# Designing an antibody against acylphosphatase

The target is acylphosphatase, a small enzyme that hydrolyses acyl phosphates. The site spans a helix, the loop after it and neighbouring strands, and the binder is an antibody Fv with a heavy chain (HC) and a light chain (LC).

Target sequence: MKKRLEAKVYGRVQVVMFRDFTQRNARKLGLTGFARNETDGTVWVVAEGEEEKLKLLLAKLNRGPMFARVEEVEIEWKEPSGKFRDFAIEYAN

Starting design: VH: QVQLVQSGAEVKKPGASVKVSCKASGYTFTDFAIHWVRQAPGQGLEWMGYIDPESDRTKYNEKFKGKATMTSDTSASTAYMELSSLRSDDTAVYYCARLLGPRATAFGYWGQGTTVTVSS VL: DIVMTQSPSTLSASVGDRVTITCKASQSILAMLAWYQQKPGKAPKLLISDASTLQSGVPSRFSGSGSGTEFTLTISSLQPDDFATYFCQQVLILPRTFGQGTKLEIK

In silico complex, binder last:
């Protein structure tokens, strides 16, 4: 069953290839959506796909890439939009 | 040799407050959050929340919002937890803890615990 | 919140016994589970992370297994030093909840 995971990742998570890490893992899991650095120092992640695959991504986000320090991953479950074709890196304006 | 050393036992009356300290050594204090865990007498462990000393961000278990306030003093490498409006059911041992490493998810380092006793 | 339920609450055993403690999660936590040992008057000690990864300095008679919602901690041959209380903890979703504990007592 498709679901939507929205996640806000706190910690030392920018300038450590976090978005690249998230994109690679999401693509391997067949998930669509995006990851974006936020001005408050967090990483915003939106992912859609199968619930078990979304939980696998969540486990990856809790660890982060090699040089990250993830303190918390704050999540919400939502209805999928169905609008994503790939998993992209987005940039804030 | 990461070490977390907590302040000594406290005996308080209902309605008072208490501030427990957790002094960290053996690592860069701002590299890790300090978590707080409660254990009531003869009971299990409850995660209370954390303070991230780099950003001063806190996160509280909803159960302890309004009861606990977590702060840190980076110049002293010390985290604090204040408990307000104490009641007898706040009697517990309070631990500070740190994750094992930057990408770990489990608590590898613990303070020795601070016993807070609330009695009339 | 994810509820962690341990069984049994108390376990009586003899030195040399093989003992098993179970931990159930109210929803899948994958393998994001830790086990701790706590002796009276002492802080918890991390034994196992990620359901099955034994921590440095922990005797090899300890092992962990499971994924999803069901997990076990096994002591293959109980030693006198192993009489303690054991807690599981899920580490996937905040709040990081603990099981209620299993007290392992000498028979």
């Amino acid at each position: 069953m498709k679901k939507r995971l929205e996640a806000k990742v706190y910690g030392r998570v920018q300038v450590v290839m976090f978005r690249d890490f998230t994109q690679r893992n999401a693509r391997k899991l067949g998930l669509t959506g995006f990851a974006r650095n936020e001005t408050d120092g967090t990483v915003w992640v939106v992912a859609e796909g199968e619930e078990e695959k979304l939980k696998l991504l969540l486990a990856k986000l809790n660890r982060g890439p090699m040089f990250a320090r993830v303190e918390e991953v704050e999540i919400e479950w939502k209805e999928p939009s169905g609008k994503f074709r790939d998993f992209a890196i987005e940039y804030a304006n | 040799q990461v070490q977390l050393v907590q302040s000594g036992a406290e005996v308080k009356k209902p309605g008072a407050s208490v501030k427990v300290s957790c002094k960290a050594s053996g690592y860069t204090f701002t590299d890790f959050a300090i978590h707080w865990v409660r254990q009531a007498p003869g009971q299990g462990l409850e995660w209370m929340g954390y303070i991230d000393p780099e950003s001063d961000r806190t996160k509280y278990n909803e159960k302890f919002k309004g009861k606990a306030t977590m702060t840190s003093d980076t110049s002293a490498s010390t985290a604090y937890m204040e408990l307000s409006s104490l009641r007898s059911d706040d009697t517990a041992v309070y631990y500070c803890a740190r994750l094992l490493g930057p990408r770990a998810t489990a608590f590898g380092y613990w303070g020795q615990g601070t016993t807070v006793t609330v009695s009339s | 919140d994810i509820v962690m339920t341990q069984s049994p609450s108390t376990l009586s055993a003899s030195v040399g016994d093989r003992v098993t403690i179970t931990c159930k999660a109210s929803q899948s936590i994958l393998a994001m589970l830790a086990w701790y040992q706590q002796k009276p008057g002492k802080a918890p000690k991390l034994l196992i992370s990620d359901a099955s990864t034994l921590q440095s300095g922990v005797p090899s008679r300890f092992s962990g297994s499971g994924s999803g919602t069901e997990f076990t901690l096994t002591i293959s041959s109980l030693q006198p030093d192993d009489f303690a209380t054991y807690f599981c903890q899920q580490v996937l979703i905040l709040p990081r909840t603990f099981g209620q504990g299993t007290k392992l007592e000498i028979k």

Binder residues are marked HC or LC, and unmarked residues belong to the target. Numbering runs sequentially along each chain, without an antibody scheme.

The LC initially faces the helix around Lys55, Leu58, Ala59 and Arg63. The HC meets the loop at Met66, a basic patch at Arg12 and Arg69, and an acidic strand carrying Glu71, Glu72 and Glu74.

All structures and binding effects here are computed, and only experiments could confirm them. Each round alters the working design, the best so far, and is compared with it.

## Round 1: glycine in place of HC Arg57, alanine in place of LC Ser28

What do smaller side chains do in CDR-H2 and CDR-L1?

Prediction: The variant is expected to be a much weaker binder. HC Arg57 originally lies against Tyr10 and forms a salt bridge with Glu72, while the LC Ser28 backbone hydrogen-bonds to Lys55. The variant cannot be placed reliably on the target. Losing the arginine is a plausible cause, though neither change is tested alone.

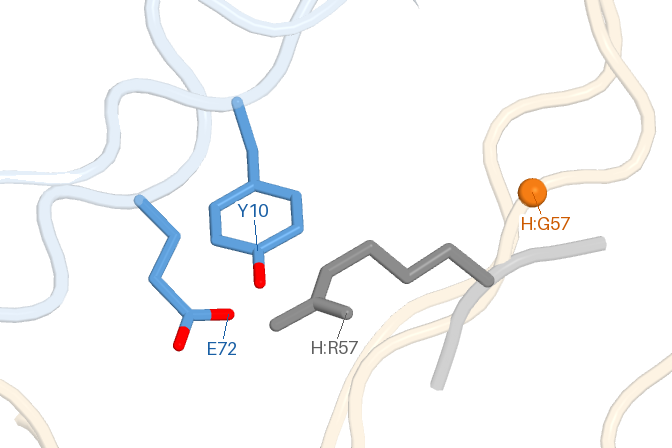
Glycine in place of HC Arg57 near Tyr10 and Glu72, with the old side chain gray, the new residue orange and target residues blue. Only one of the repeated predictions is pictured each time, with dashes for its possible hydrogen bonds; the text goes by what most predictions agree on, which may be fewer bonds.

## Round 2: histidine in place of HC Asp31, glutamate in place of HC Phe32, arginine in place of HC Ala33

How does CDR-H1 take a new charge pattern?

Prediction: These changes are predicted to weaken binding greatly. Beforehand, HC Asp31 pairs with Arg12, HC Phe32 grazes Arg69 and HC Ala33 rests against Glu71. No dependable bound structure emerges afterwards, so a lost salt bridge and crowding by arginine are only possible explanations.

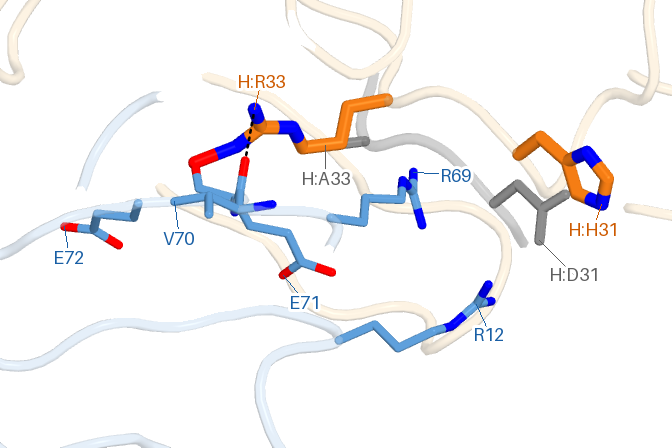
Arginine in place of HC Ala33 and histidine in place of HC Asp31, near Arg12, Arg69 and Glu71.

## Round 3: threonine in place of LC Met32

What happens with a shorter CDR-L1 side chain facing the helix?

Prediction: This design is predicted to bind more tightly. Methionine lies against Ala59 and Asn62, whereas threonine only brushes Ala59. Elsewhere, HC Glu54 settles against Arg12. The reduced local contact does not explain the gain. Threonine is carried forward.

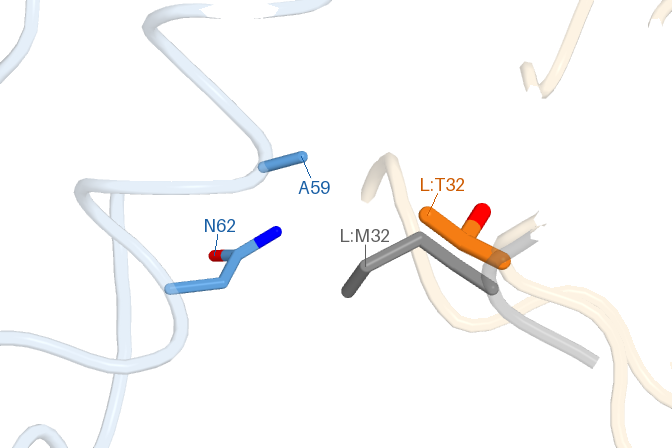
Threonine in place of LC Met32, beside Ala59 and Asn62.

## Round 4: leucine in place of HC Thr30, glutamine in place of HC Arg103, phenylalanine in place of LC Leu94

What follows from altering CDR-H1, CDR-H3 and CDR-L3 together?

Prediction: Predicted binding is improved, and all three changes enter the working design. HC Gln103 trades arginine's hydrogen bond to the Gly64 backbone for bonds to the backbone of Pro65, Met66 and Ala68. LC Phe94 sits against Glu72, as leucine does, and HC position 30 still hardly reaches Arg12 and Arg69. Some contacts disappear, including the salt bridge from HC Arg57 to Glu72. This round alone cannot assign the credit.

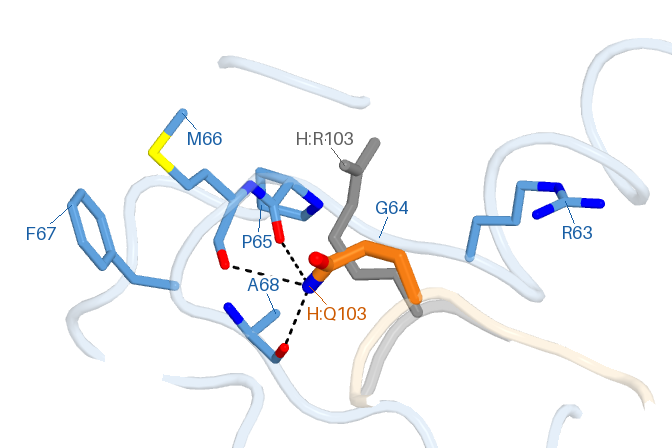
Glutamine in place of HC Arg103, beside Arg63 through Ala68.

## Round 5: arginine in place of HC Gln103

What does restoring the original CDR-H3 residue do?

Prediction: Predicted binding is essentially unchanged. Arginine bonds to the Gly64 backbone instead of glutamine's partners, still touching Met66, and HC Arg57 regains its bridge to Glu72. The previous gain therefore probably owes more to the other changes. Glutamine stays.

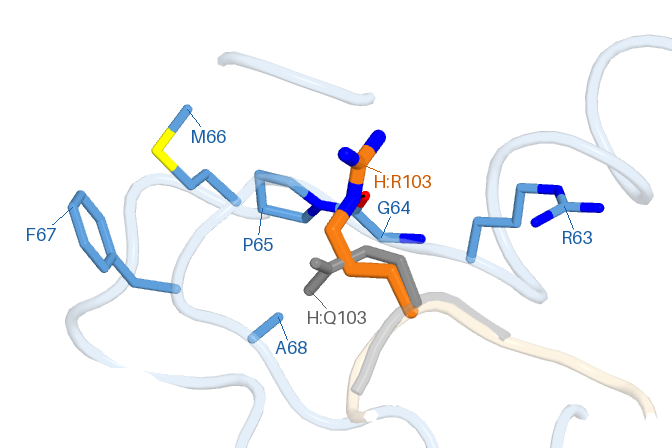
Arginine in place of HC Gln103, beside Arg63 through Ala68.

## Round 6: tryptophan in place of HC Asp31, aspartate in place of HC Thr105

What if CDR-H1 loses an acid and CDR-H3 gains one?

Prediction: The pair is predicted to be harmful. HC Trp31 keeps the backbone hydrogen bond to Arg69 but loses the Arg12 salt bridge. HC Asp105 pairs with Arg63, whereas threonine touches Asn62. HC Asp52 also ends up near the like-charged Glu71, and HC Gln103 stops resting on Met66. The new bridge apparently cannot offset these costs, and neither change is kept.

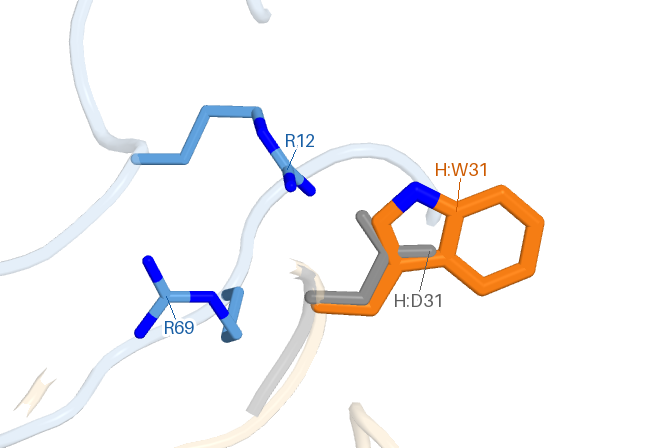
Tryptophan in place of HC Asp31, near Arg12 and Arg69.

## Round 7: valine in place of LC Phe94

Does size matter at this CDR-L3 position?

Prediction: The valine variant is predicted to bind more weakly. The phenylalanine ring lies against Glu72, which valine scarcely reaches. Lost surface contact is the likely cost, and phenylalanine stays.

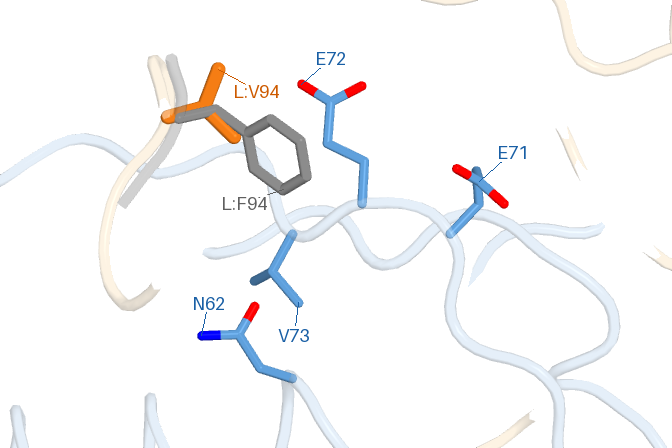
Valine in place of LC Phe94, near Asn62, Glu71, Glu72 and Val73.

## Round 8: histidine in place of HC Gln103

How does a polar ring fare against the target's loop?

Prediction: The change is predicted to be harmless, with no clear gain. Histidine hydrogen-bonds to the backbone of Arg63 and Met66, giving up glutamine's bonds to Pro65 and Ala68. This loop seems to accept various hydrogen-bond donors. The working design keeps glutamine.

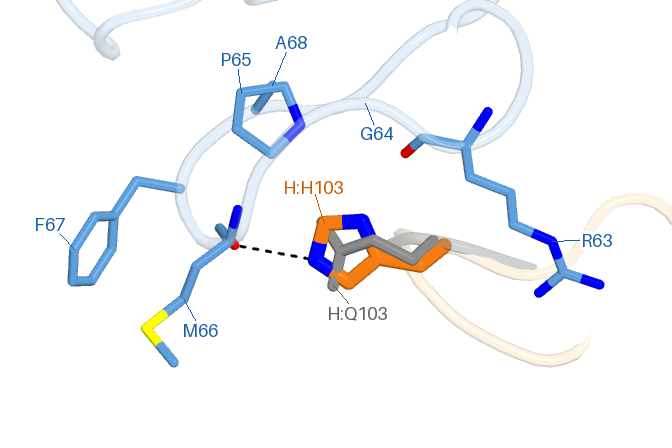
Histidine in place of HC Gln103, beside Arg63 through Ala68.

## Round 9: glutamate in place of LC Thr32

What does a negative charge do beside the helix?

Prediction: This design is expected to be a stronger binder. Where threonine only skims Ala59, glutamate rests against it and forms a salt bridge with Arg63. HC Thr105 also gains contact with Arg63. Glutamate's reach and charge probably suit this basic spot, and it is carried forward.

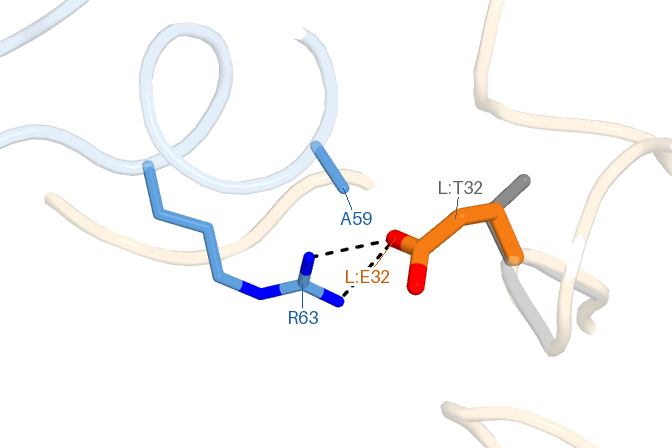
Glutamate in place of LC Thr32, beside Ala59 and Arg63.

## Round 10: asparagine in place of HC Asp52, valine in place of LC Phe94

How does a neutral CDR-H2 amide combine with a smaller CDR-L3 residue?

Prediction: Together they are predicted to strengthen binding, and both are kept. HC Asn52 exchanges aspartate's salt bridge with Arg69 for a hydrogen bond to Glu71. HC Asp31 now pairs with Arg69 and HC Tyr50 bonds to Glu71, while HC Ala33 and HC His35 lose contacts with Glu71 and HC Glu54 loses its Arg69 bridge.

Valine again hardly reaches Glu72. Since it is unfavorable alone in round 7, asparagine probably supplies the gain, perhaps by removing repulsion near Glu71.

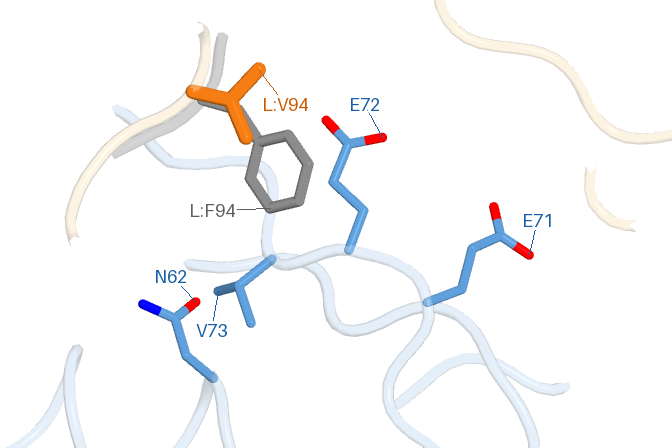
Valine in place of LC Phe94, near Asn62, Glu71, Glu72 and Val73.

## Round 11: asparagine in place of HC Gln103, valine in place of HC Thr105

What do a shorter amide and a nonpolar neighbour do in CDR-H3?

Prediction: Predicted binding stays about the same. HC Asn103 shifts the hydrogen bonding to the backbone of Arg63, Gly64 and Pro65 and leaves Met66. HC Val105 touches Asn62 as well as Arg63. These shifts may balance out, and neither change is adopted.

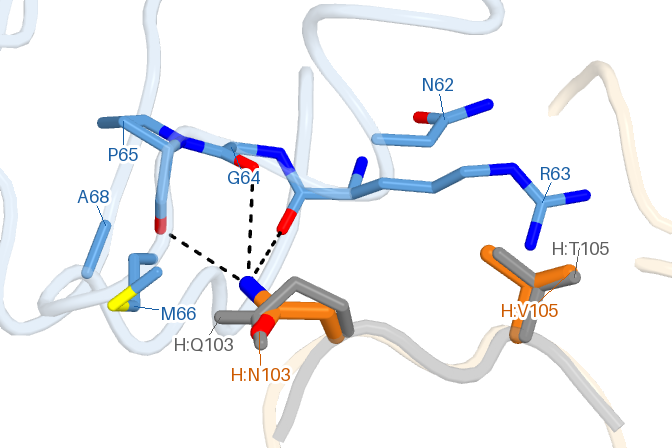
Asparagine in place of HC Gln103 and valine in place of HC Thr105, near Asn62 through Met66 and Ala68.

## Round 12: tyrosine in place of HC Glu54, aspartate in place of HC Gln103

What comes of a ring in CDR-H2 and an acid in CDR-H3?

Prediction: Predicted binding is sharply reduced, and the pair is discarded. HC Tyr54 touches Arg12 without glutamate's salt bridge, and HC Asp31 loses its backbone bond to Arg69. HC Asp103 bonds to Arg63 through its own backbone but lacks glutamine's bonds to Pro65, Met66 and Ala68, plausibly because a carboxylate cannot donate to backbone carbonyls.

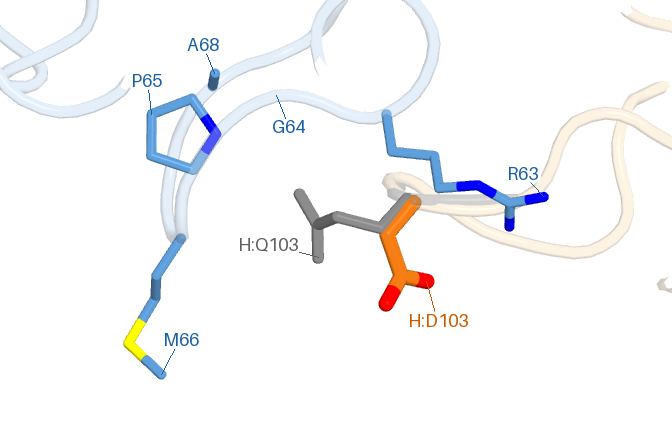
Aspartate in place of HC Gln103, near Arg63 through Met66 and Ala68.

## Round 13: phenylalanine in place of LC Ile93

How does a larger hydrophobic residue fare here in CDR-L3?

Prediction: The swap is predicted to be harmless but no help. Both residues lie against Leu58 and Ile75, and phenylalanine also reaches Lys55. Either seems to cover this nonpolar patch adequately. Isoleucine stays.

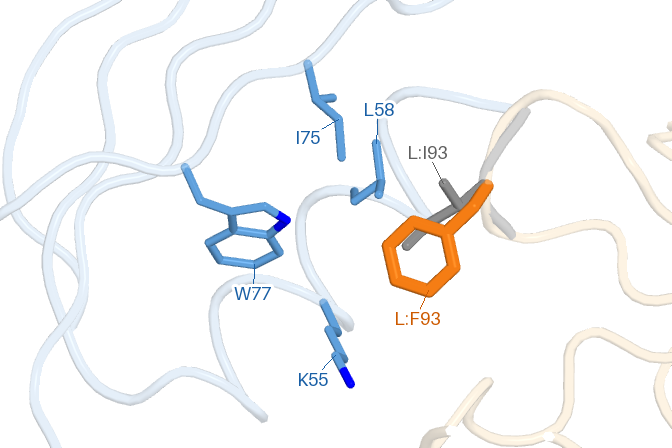
Phenylalanine in place of LC Ile93, near Lys55, Leu58, Ile75 and Trp77.

## Round 14: tyrosine in place of HC Glu54

What does this CDR-H2 change do alone?

Prediction: The variant is expected to be a weaker binder. Tyrosine again touches Arg12 with no salt bridge, and the HC Asp31 backbone bond to Arg69 disappears. Charge pairing appears to matter, and glutamate stays. The drop is smaller than in round 12, suggesting that HC Asp103 adds its own penalty there.

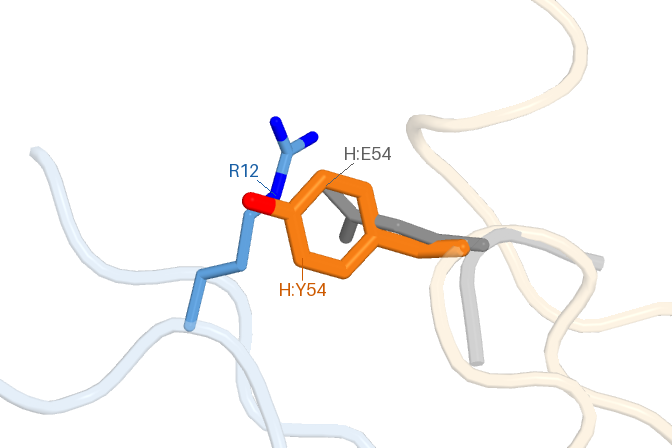
Tyrosine in place of HC Glu54, beside Arg12.

## Round 15: glycine in place of LC Leu30, methionine in place of LC Glu32, isoleucine in place of LC Asp50

How does the helix receive these CDR-L1 and CDR-L2 changes?

Prediction: They are predicted to weaken binding and are not kept. LC Gly30 loses leucine's contact with Lys55 and Leu56. LC Met32 still meets Ala59 and LC Ile50 grazes Arg63, but neither can replace the acids' salt bridges to Arg63. Lost packing and lost charge pairing may both contribute.

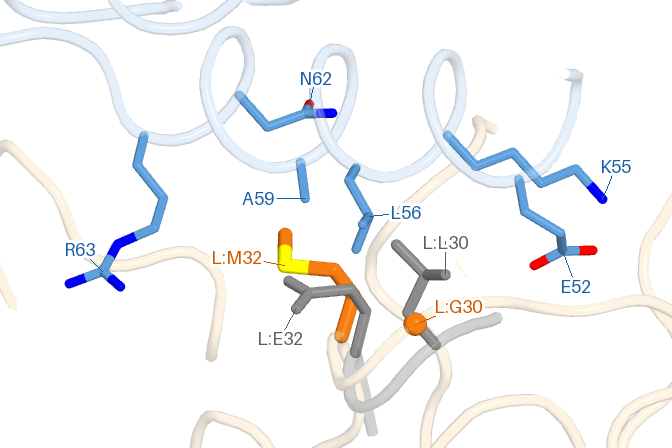
Methionine in place of LC Glu32 and glycine in place of LC Leu30, near Lys55, Leu56, Ala59 and Arg63.

## Round 16: aspartate in place of HC Asn52, serine in place of LC Val94

What if the CDR-H2 acid returns alongside a CDR-L3 hydroxyl?

Prediction: Predicted binding is reduced, and the working design stands. LC Ser94 hydrogen-bonds to Glu72, which valine only brushes. HC Asp52 leaves Glu71 to pair with Arg69, while HC Asp31 loses its Arg69 bridge and HC Tyr50 its Glu71 bond. This largely reverses the rearrangement in round 10 and points to aspartate, though serine's effect is not isolated.

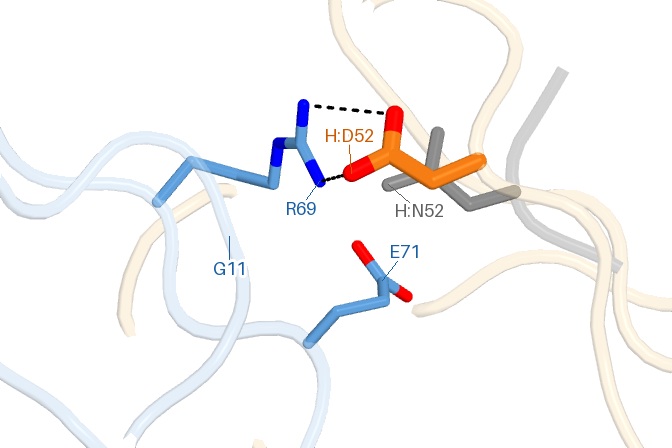
Aspartate in place of HC Asn52, near Gly11, Arg69 and Glu71.

## What this target wants from a binder

The best design comes from round 10 and is predicted to bind far more tightly than the start, with a confidently modelled interface. It carries HC Leu30, HC Asn52, HC Gln103, LC Glu32 and LC Val94.

Final design: VH: QVQLVQSGAEVKKPGASVKVSCKASGYTFLDFAIHWVRQAPGQGLEWMGYINPESDRTKYNEKFKGKATMTSDTSASTAYMELSSLRSDDTAVYYCARLLGPQATAFGYWGQGTTVTVSS VL: DIVMTQSPSTLSASVGDRVTITCKASQSILAELAWYQQKPGKAPKLLISDASTLQSGVPSRFSGSGSGTEFTLTISSLQPDDFATYFCQQVLIVPRTFGQGTKLEIK

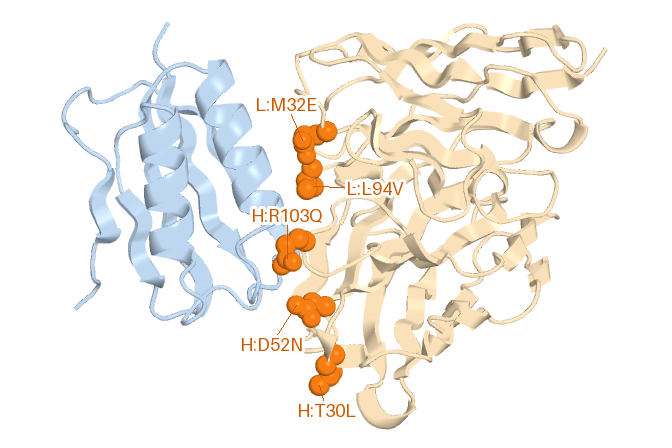
The final complex, with the target pale blue, the binder pale orange and side chains that differ from the start as orange spheres.

The predictions favor acids facing the target's arginines: HC Asp31 at Arg12 and Arg69, HC Glu54 at Arg12, and LC Glu32 and LC Asp50 at Arg63. Along the acidic strand, they favor basic HC Arg57 and HC Lys59, with neutral hydrogen bonding from HC Tyr50 and HC Asn52.

Hydrophobic LC Leu30, LC Leu92 and LC Ile93 cover the helix, and the last can also be phenylalanine. HC position 103 suits a donor to the loop backbone, with glutamine, arginine and histidine faring alike. At LC position 94, phenylalanine beats valine in the only direct comparison, although the final design carries valine.

The predictions discourage aspartate at HC positions 52 and 103, aromatic replacements for the acids facing Arg12, and, on the evidence of combined changes only, glycine at HC position 57 or LC position 30.